How does a small protein get a grip on the exposed edge of a β-sheet? The backbone there offers hydrogen bonds, but water already satisfies them, and the surrounding side chains mix aromatic rings with charges of both signs. That is the problem posed by our target, the uncharacterized protein YtzB from Bacillus subtilis, and we approach it with a 65-residue minibinder. Every structure and binding effect here is inferred by computation rather than observed.

The target sequence: MKLRHLLLGAGLGICTAVVVRQYVMKPYISSEKALRIVKSAFKQRGPIDGSWIYTQPEPYNINGETVQVYKTGITRSAFGELEQYEVMVDAKTGEIVDVIDTIAS

The starting binder: GPAKLSKKYKRRYFLARPKDPDDPELREAEVDIYVDENGNPAEAMIAMLKRIFGDGYYLEPYHEQ

Computed backbone of the complex, before any changes:
Amino acid sequence: MKLRHLLLGAGLGICTAVVVRQYVMKPYISSEKALRIVKSAFKQRGPIDGSWIYTQPEPYNINGETVQVYKTGITRSAFGELEQYEVMVDAKTGEIVDVIDTIAS
Amino acid sequence: GPAKLSKKYKRRYFLARPKDPDDPELREAEVDIYVDENGNPAEAMIAMLKRIFGDGYYLEPYHEQ
């Protein structure tokens, strides 16, 4: 269940506060783990040519919410077409929260 | 037919380190590329490195163990 659904639902009281506190108090995952998560997800569909990660997390706004993310990149060309993505990883949970195709600009 | 061994590509790691550490537009990055048996990365990776990490960065090779 997404945190925003809890905030929008009928049960905003104690359950919402507990979930928000747990997220706020969670330490950051390492940049190495964040990149490993992204690489593993993309390698499921074939080999990649490489990847990059900014080693410090940054704020990222998604769906009206600001979260700390690692910004990463993936490049693949093994299928005859160039694929390049920027991939945002929640710095606390390791969840991929956005994927941006950068080939079309 | 006999099992075909996949070509083993080696990883190369670079640290993209800002030349000017006070420039807020430049951010330290780790870059991980695959190279063929001759040490050549794919052309797409070269193009990406030039686009994102061309000016303003030192690219420092190192091995992750």

Each trial makes a few changes to the best binder so far, which we call the incumbent. At the start, the binder's second strand and the loop before it pair with the target's backbone from D49 to T55, while the binder's helix lies over target G50, W52 and Y54.

## Trial 1: positions 27 and 48

R27I with M48Y: a worse binder, by prediction. Isoleucine 27 still rests on target Y54, but gives up the arginine's salt bridge to target E58. In the helix, tyrosine 48 adds a hydrogen bond to target W52 and reaches target T75 and Q84. The lost bridge may outweigh that extra contact, or the ring may fit poorly; we cannot separate the two.

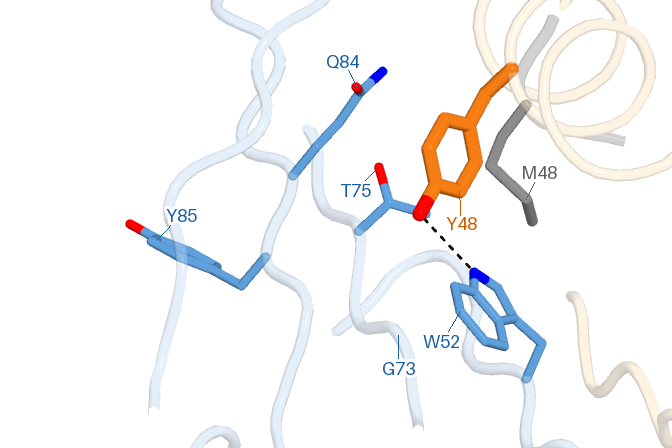
M48Y, with the old side chain gray and the new one orange, among target W52, T75 and Q84 in blue. The close-ups each come from a single predicted structure, whose polar contacts are dashed; some don't hold up in repeat predictions, and the text doesn't count them.

## Trial 2: positions 42 and 53

Our model estimates that A42Q with F53I diminishes binding. The loop alanine touches target D49, whereas glutamine finds no lasting partner. In the helix, phenylalanine 53 lies against target W52 and Y54, and isoleucine only grazes them. Both changes remove packing, so either could be responsible.

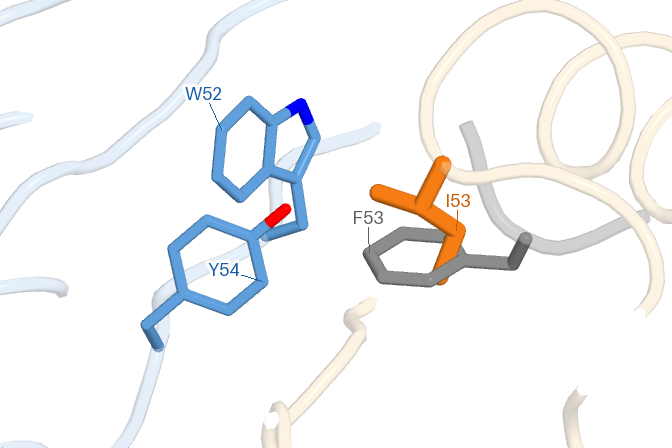
F53I beside target W52 and Y54.

## Trial 3: positions 30 and 51

Applied to the incumbent, E30N with R51Y is predicted to be roughly binding-neutral. Asparagine keeps the strand's backbone bond to target I53 and removes a negative charge near target E32, but loses contact with target T55. Tyrosine 51 drops the helix's hydrogen bond to target Q84. Gains and losses may cancel, or all may be small.

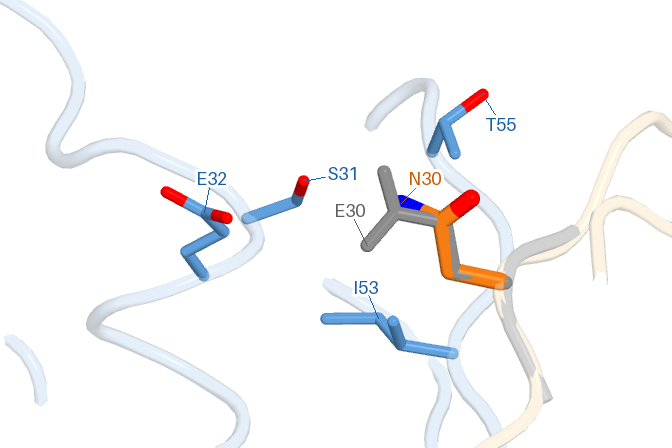
E30N near target E32, I53 and T55.

## Trial 4: positions 28, 33 and 45

E28I, I33F and M45A in the binder greatly weaken modelled binding to the target. In the incumbent, loop residue E28 hydrogen-bonds to target T55, strand residue I33 just brushes target D49 and G50, and helix residue M45 covers those two and target T75. The variant cannot be placed reliably on the target, so we have no new contacts to interpret.

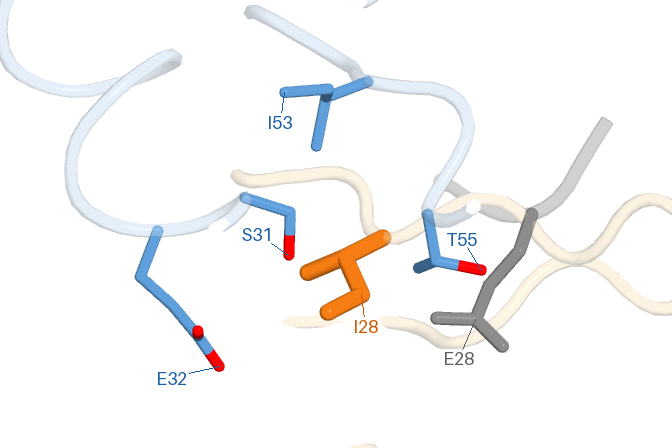
E28I near target E32, I53 and T55, with the old binder laid onto the new pose.

## Trial 5: positions 29 and 52

With A29Y and I52V, predicted affinity is about retained from the incumbent. Strand position 29 still touches target Y54 after growing into a ring, and helix position 52 still touches target W52 after losing a carbon. Both seem to allow some latitude in size. A tie leaves the incumbent in place.

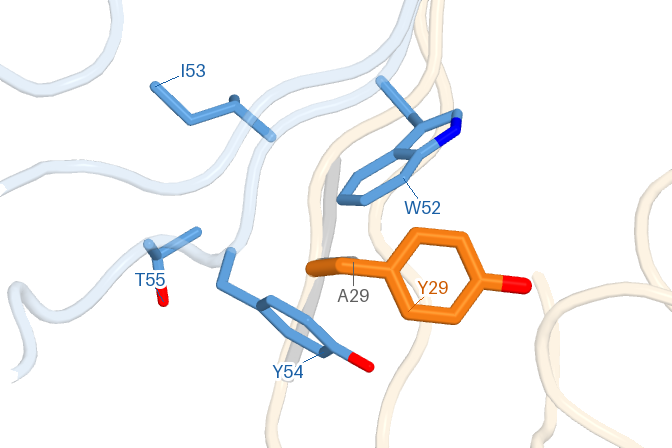
A29Y alongside target W52, I53, Y54 and T55.

## Trial 6: positions 32 and 48

Here is the binder carrying D32I and M48F, which falls far below the incumbent in computed binding. Isoleucine keeps the strand's backbone bond to target S51 and meets target L35, but the salt bridge to target K39 is gone. Phenylalanine 48 extends from target W52 to T75 and Q84, as tyrosine did. Once again, an added ring and a lost salt bridge together make a poor trade.

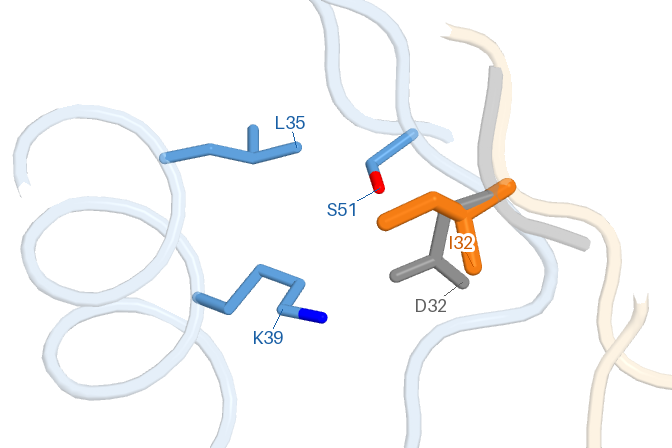
D32I with target L35, K39 and S51.

## Trial 7: positions 27 and 32

R27Q with D32E: little change in predicted binding. Glutamine 27 stays on target Y54 and replaces the salt bridge to target E58 with a hydrogen bond. The binder's new glutamate keeps the bridge to target K39 and adds a hydrogen bond to target S51. Both changes preserve their polar partners, which probably explains the tolerance.

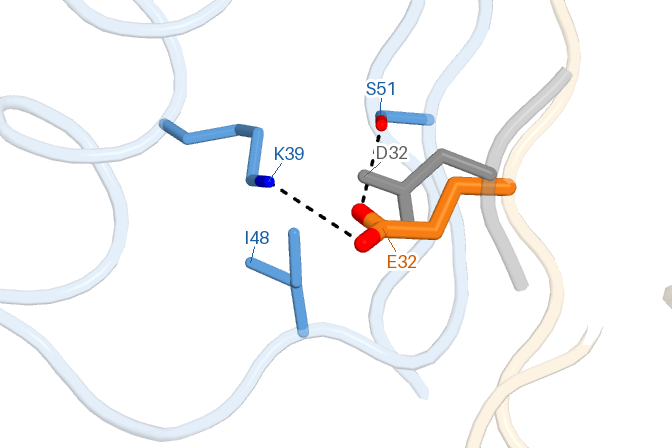
D32E with target K39, I48 and S51.

## Trial 8: positions 28 and 45

Our model estimates that E28S with M45K sharply diminishes binding. Serine maintains the backbone pairing with target T55. Lysine forms a salt bridge to target D49 and a hydrogen bond to target T75, but loses methionine's packing on target G50. Those new bonds sound attractive, yet stripping water from a charge is expensive, and they may not repay the cost. The serine could also contribute.

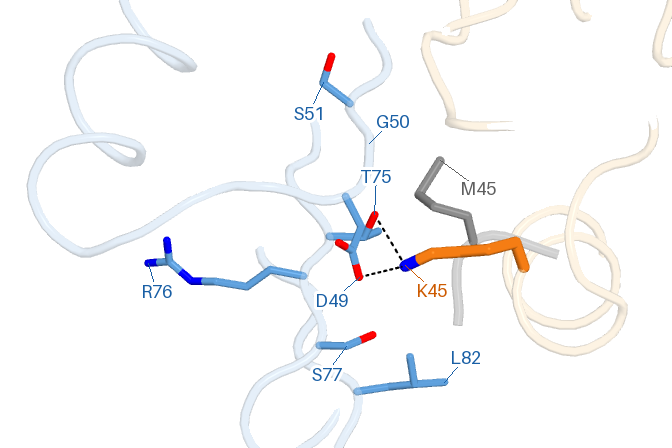
M45K among target D49, G50, S51 and T75.

## Trial 9: positions 30 and 65

Applied to the incumbent, E30A with Q65D is about neutral for computed binding. Alanine keeps the backbone bond to target I53, while the binder's last residue has no stable contact in either form. As in trial 3, removing the charge near target E32 also sacrifices contact with target T55, and brings no evident benefit.

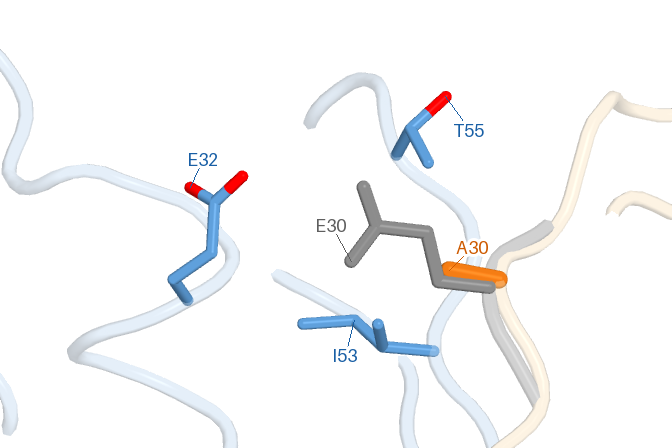
E30A near target E32, I53 and T55.

## Trial 10: positions 30, 32 and 42

E30T, D32I and A42D in the binder weaken predicted binding to the target. The backbone bonds to target I53 and S51 survive. The side chains, however, lose their respective contacts with target T55, K39 and D49. This second setback involving D32I suggests that its lost salt bridge matters, although neither trial isolates it.

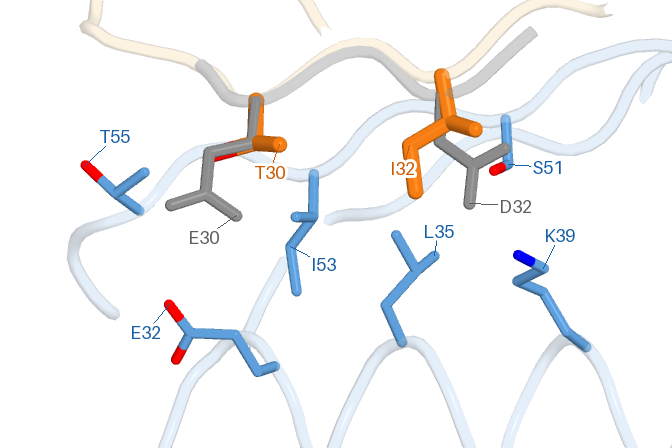
E30T and D32I facing target E32, L35, K39, S51 and I53.

## Trial 11: positions 27 and 30

With R27Q and E30L, predicted affinity improves over the incumbent. Glutamine 27 keeps its contact with target Y54 but has no bridge to target E58. Leucine 30 replaces a repelling charge with packing against target E32 and I53. The pose shifts: binder Y62 meets target E32, binder M48 reaches target T75, and binder Y34 loses its backbone bond to target D49.

Leucine is the likelier contributor, since R27Q also appears in a neutral pair, but that remains an inference. Notice that even a glutamate offers methylene groups for a nonpolar neighbour to lean on. Both changes carry forward.

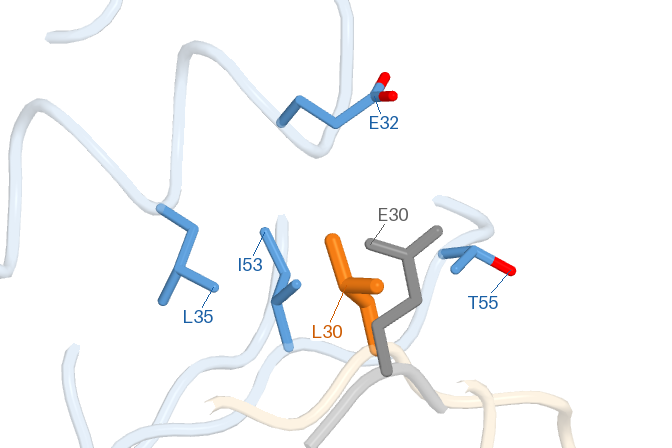
E30L among target E32, L35, I53 and T55.

## Trial 12: positions 5, 44 and 52

Next comes the binder carrying L5Y, A44L and I52N, which outperforms the incumbent in modelled binding. Loop position 5 and helix position 44 previously had no lasting contact. Now both press against target D49, and the tyrosine hydrogen-bonds to it. Asparagine 52 touches target W52, as isoleucine did. Larger side chains closing around target D49 plausibly explain the gain, and we keep all three changes.

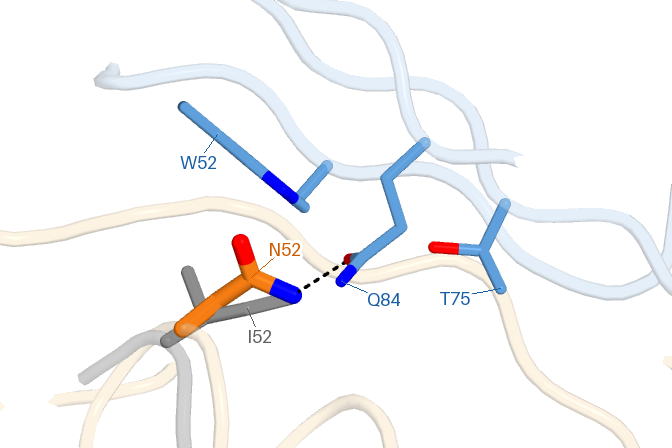
I52N with target W52, T75 and Q84.

## Trial 13: positions 11 and 51

R11W with R51I: a worse binder, as computed. From the first strand, arginine 11 hydrogen-bonds to the backbone of target I48 and D49; tryptophan replaces those bonds with packing. Isoleucine 51 scarcely reaches target Q84, on which the arginine rested. Long, flexible hydrogen-bond donors may suit these spots better, though the tie in trial 3 suggests some freedom at 51.

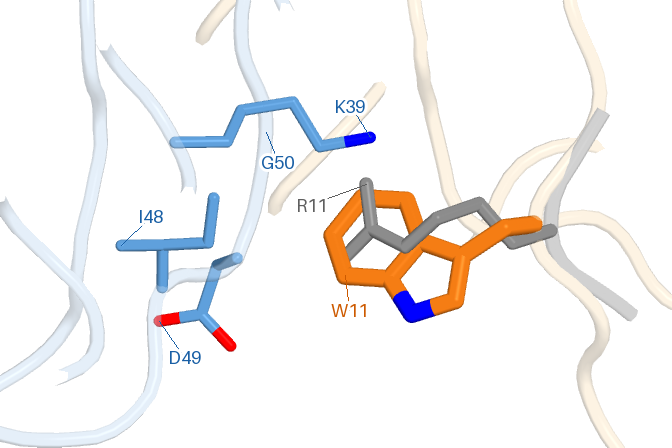
R11W near target K39, I48, D49 and G50.

## Trial 14: positions 1, 2 and 30

Our model estimates that G1N, P2Y and L30M leave binding essentially unchanged. At the binder's tip, contact with target P47 passes from position 2 to position 1. Methionine 30 lies against target E32 and I53 and keeps the backbone bond, so another sizeable nonpolar side chain apparently serves much as leucine does. The incumbent stays.

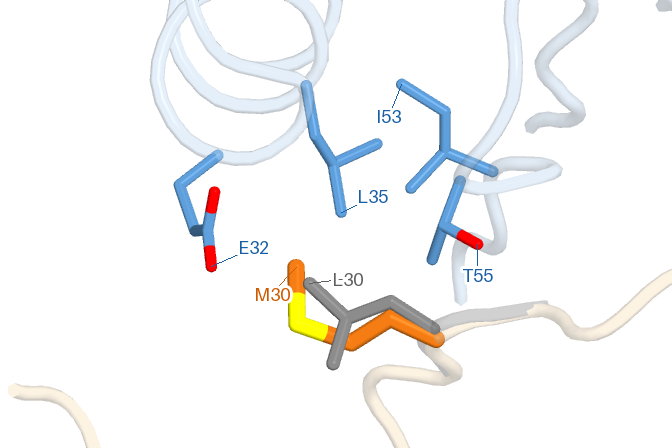
L30M among target E32, L35, I53 and T55.

## Trial 15: positions 11 and 27

Applied to the incumbent, R11K with Q27R slightly favors predicted binding. Lysine 11 keeps the hydrogen bond to the backbone of target I48, loses the one to target D49, and no longer puts its charge close to target K39. Arginine 27 restores the salt bridge to target E58 while staying on target Y54. Either electrostatic adjustment could account for the small gain, and both carry forward.

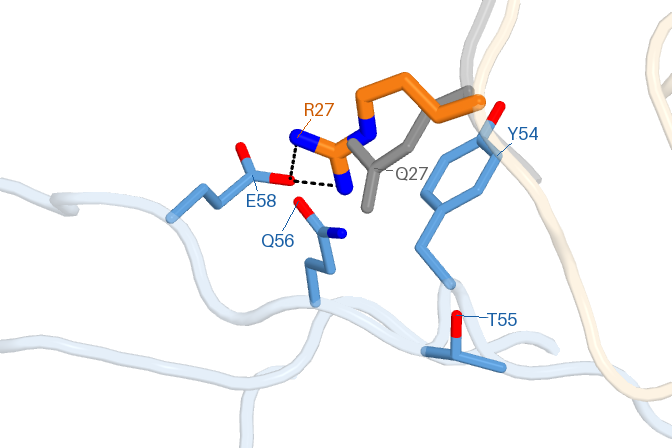
Q27R beside target Y54, Q56 and E58.

## Trial 16: positions 1, 30 and 52

G1P, L30P and N52I in the binder severely weaken computed binding to the target. No trustworthy pose emerges, so we can reason only from the incumbent. Glycine 1 hardly meets the target, and isoleucine 52 sat on target W52 in earlier incumbents. Suspicion therefore falls on proline 30, which lacks the amide hydrogen used in strand pairing and could disrupt the backbone's match with target I53.

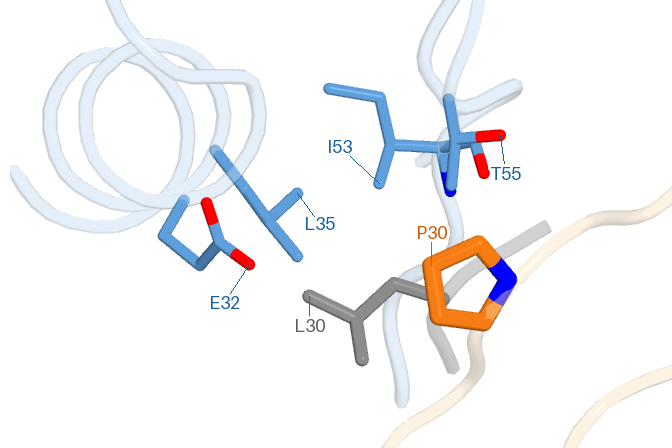
L30P near target E32, L35, I53 and T55.

## Trial 17: positions 45 and 53

With M45N and F53M, predicted affinity is greatly diminished versus the incumbent. Position 45 lets go of target D49 and G50, and position 53 lets go of target W52 and Y54. Binder Y5 and Y34 also lose contact with target D49. A short polar amide and a flexible thioether seem unable, together, to reproduce the helix's fit.

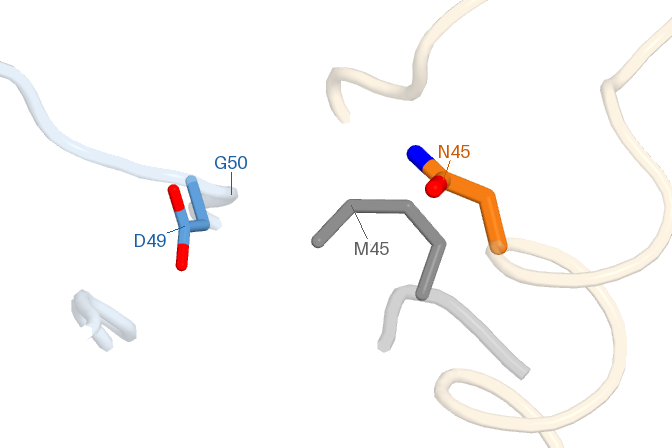
M45N beside target D49 and G50.

## What this target wants

The best design overall is the one from trial 15: GPAKYSKKYKKRYFLARPKDPDDPELREALVDIYVDENGNPAELMIAMLKRNFGDGYYLEPYHEQ

It differs from the start by L5Y, R11K, E30L, A44L and I52N, with position 27 back at arginine. Its predicted binding is far better than the start's, and its interface is modelled with confidence.

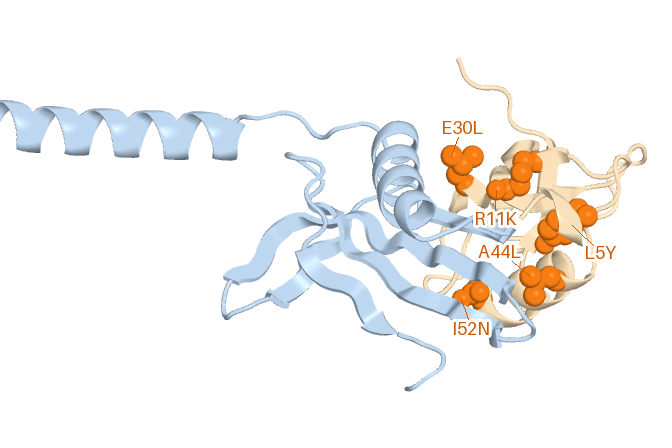
The whole final complex, with the target pale blue, the binder pale orange and side chains that differ from the start as orange spheres.

The predictions favor a binder whose backbone pairs with target T55, I53 and S51 through positions 28, 30 and 32. Along that stretch, they favor leucine or methionine at 30, against target E32 and I53, and an acid at 32 for target K39. Arginine at 27 reaches target E58, although glutamine is workable.

On the helix, they favor methionine at 45 over target D49 and G50, methionine at 48 on target W52, and phenylalanine at 53 against target W52 and Y54. Tyrosine 5 and leucine 44 add contact around target D49, and a donor such as lysine at 11 meets the backbone of target I48. Binder positions 29 and 52 appear more forgiving.

The predictions argue against proline in the pairing strand, a small or polar residue at 45, losing the ring at 53, and trading either salt bridge for isoleucine. Rings at 11 and 48 appear only in variants that fare worse. Because every trial combines changes, we should put most trust in the patterns that recur: keep the acid at 32, the methionine at 45 and the phenylalanine at 53.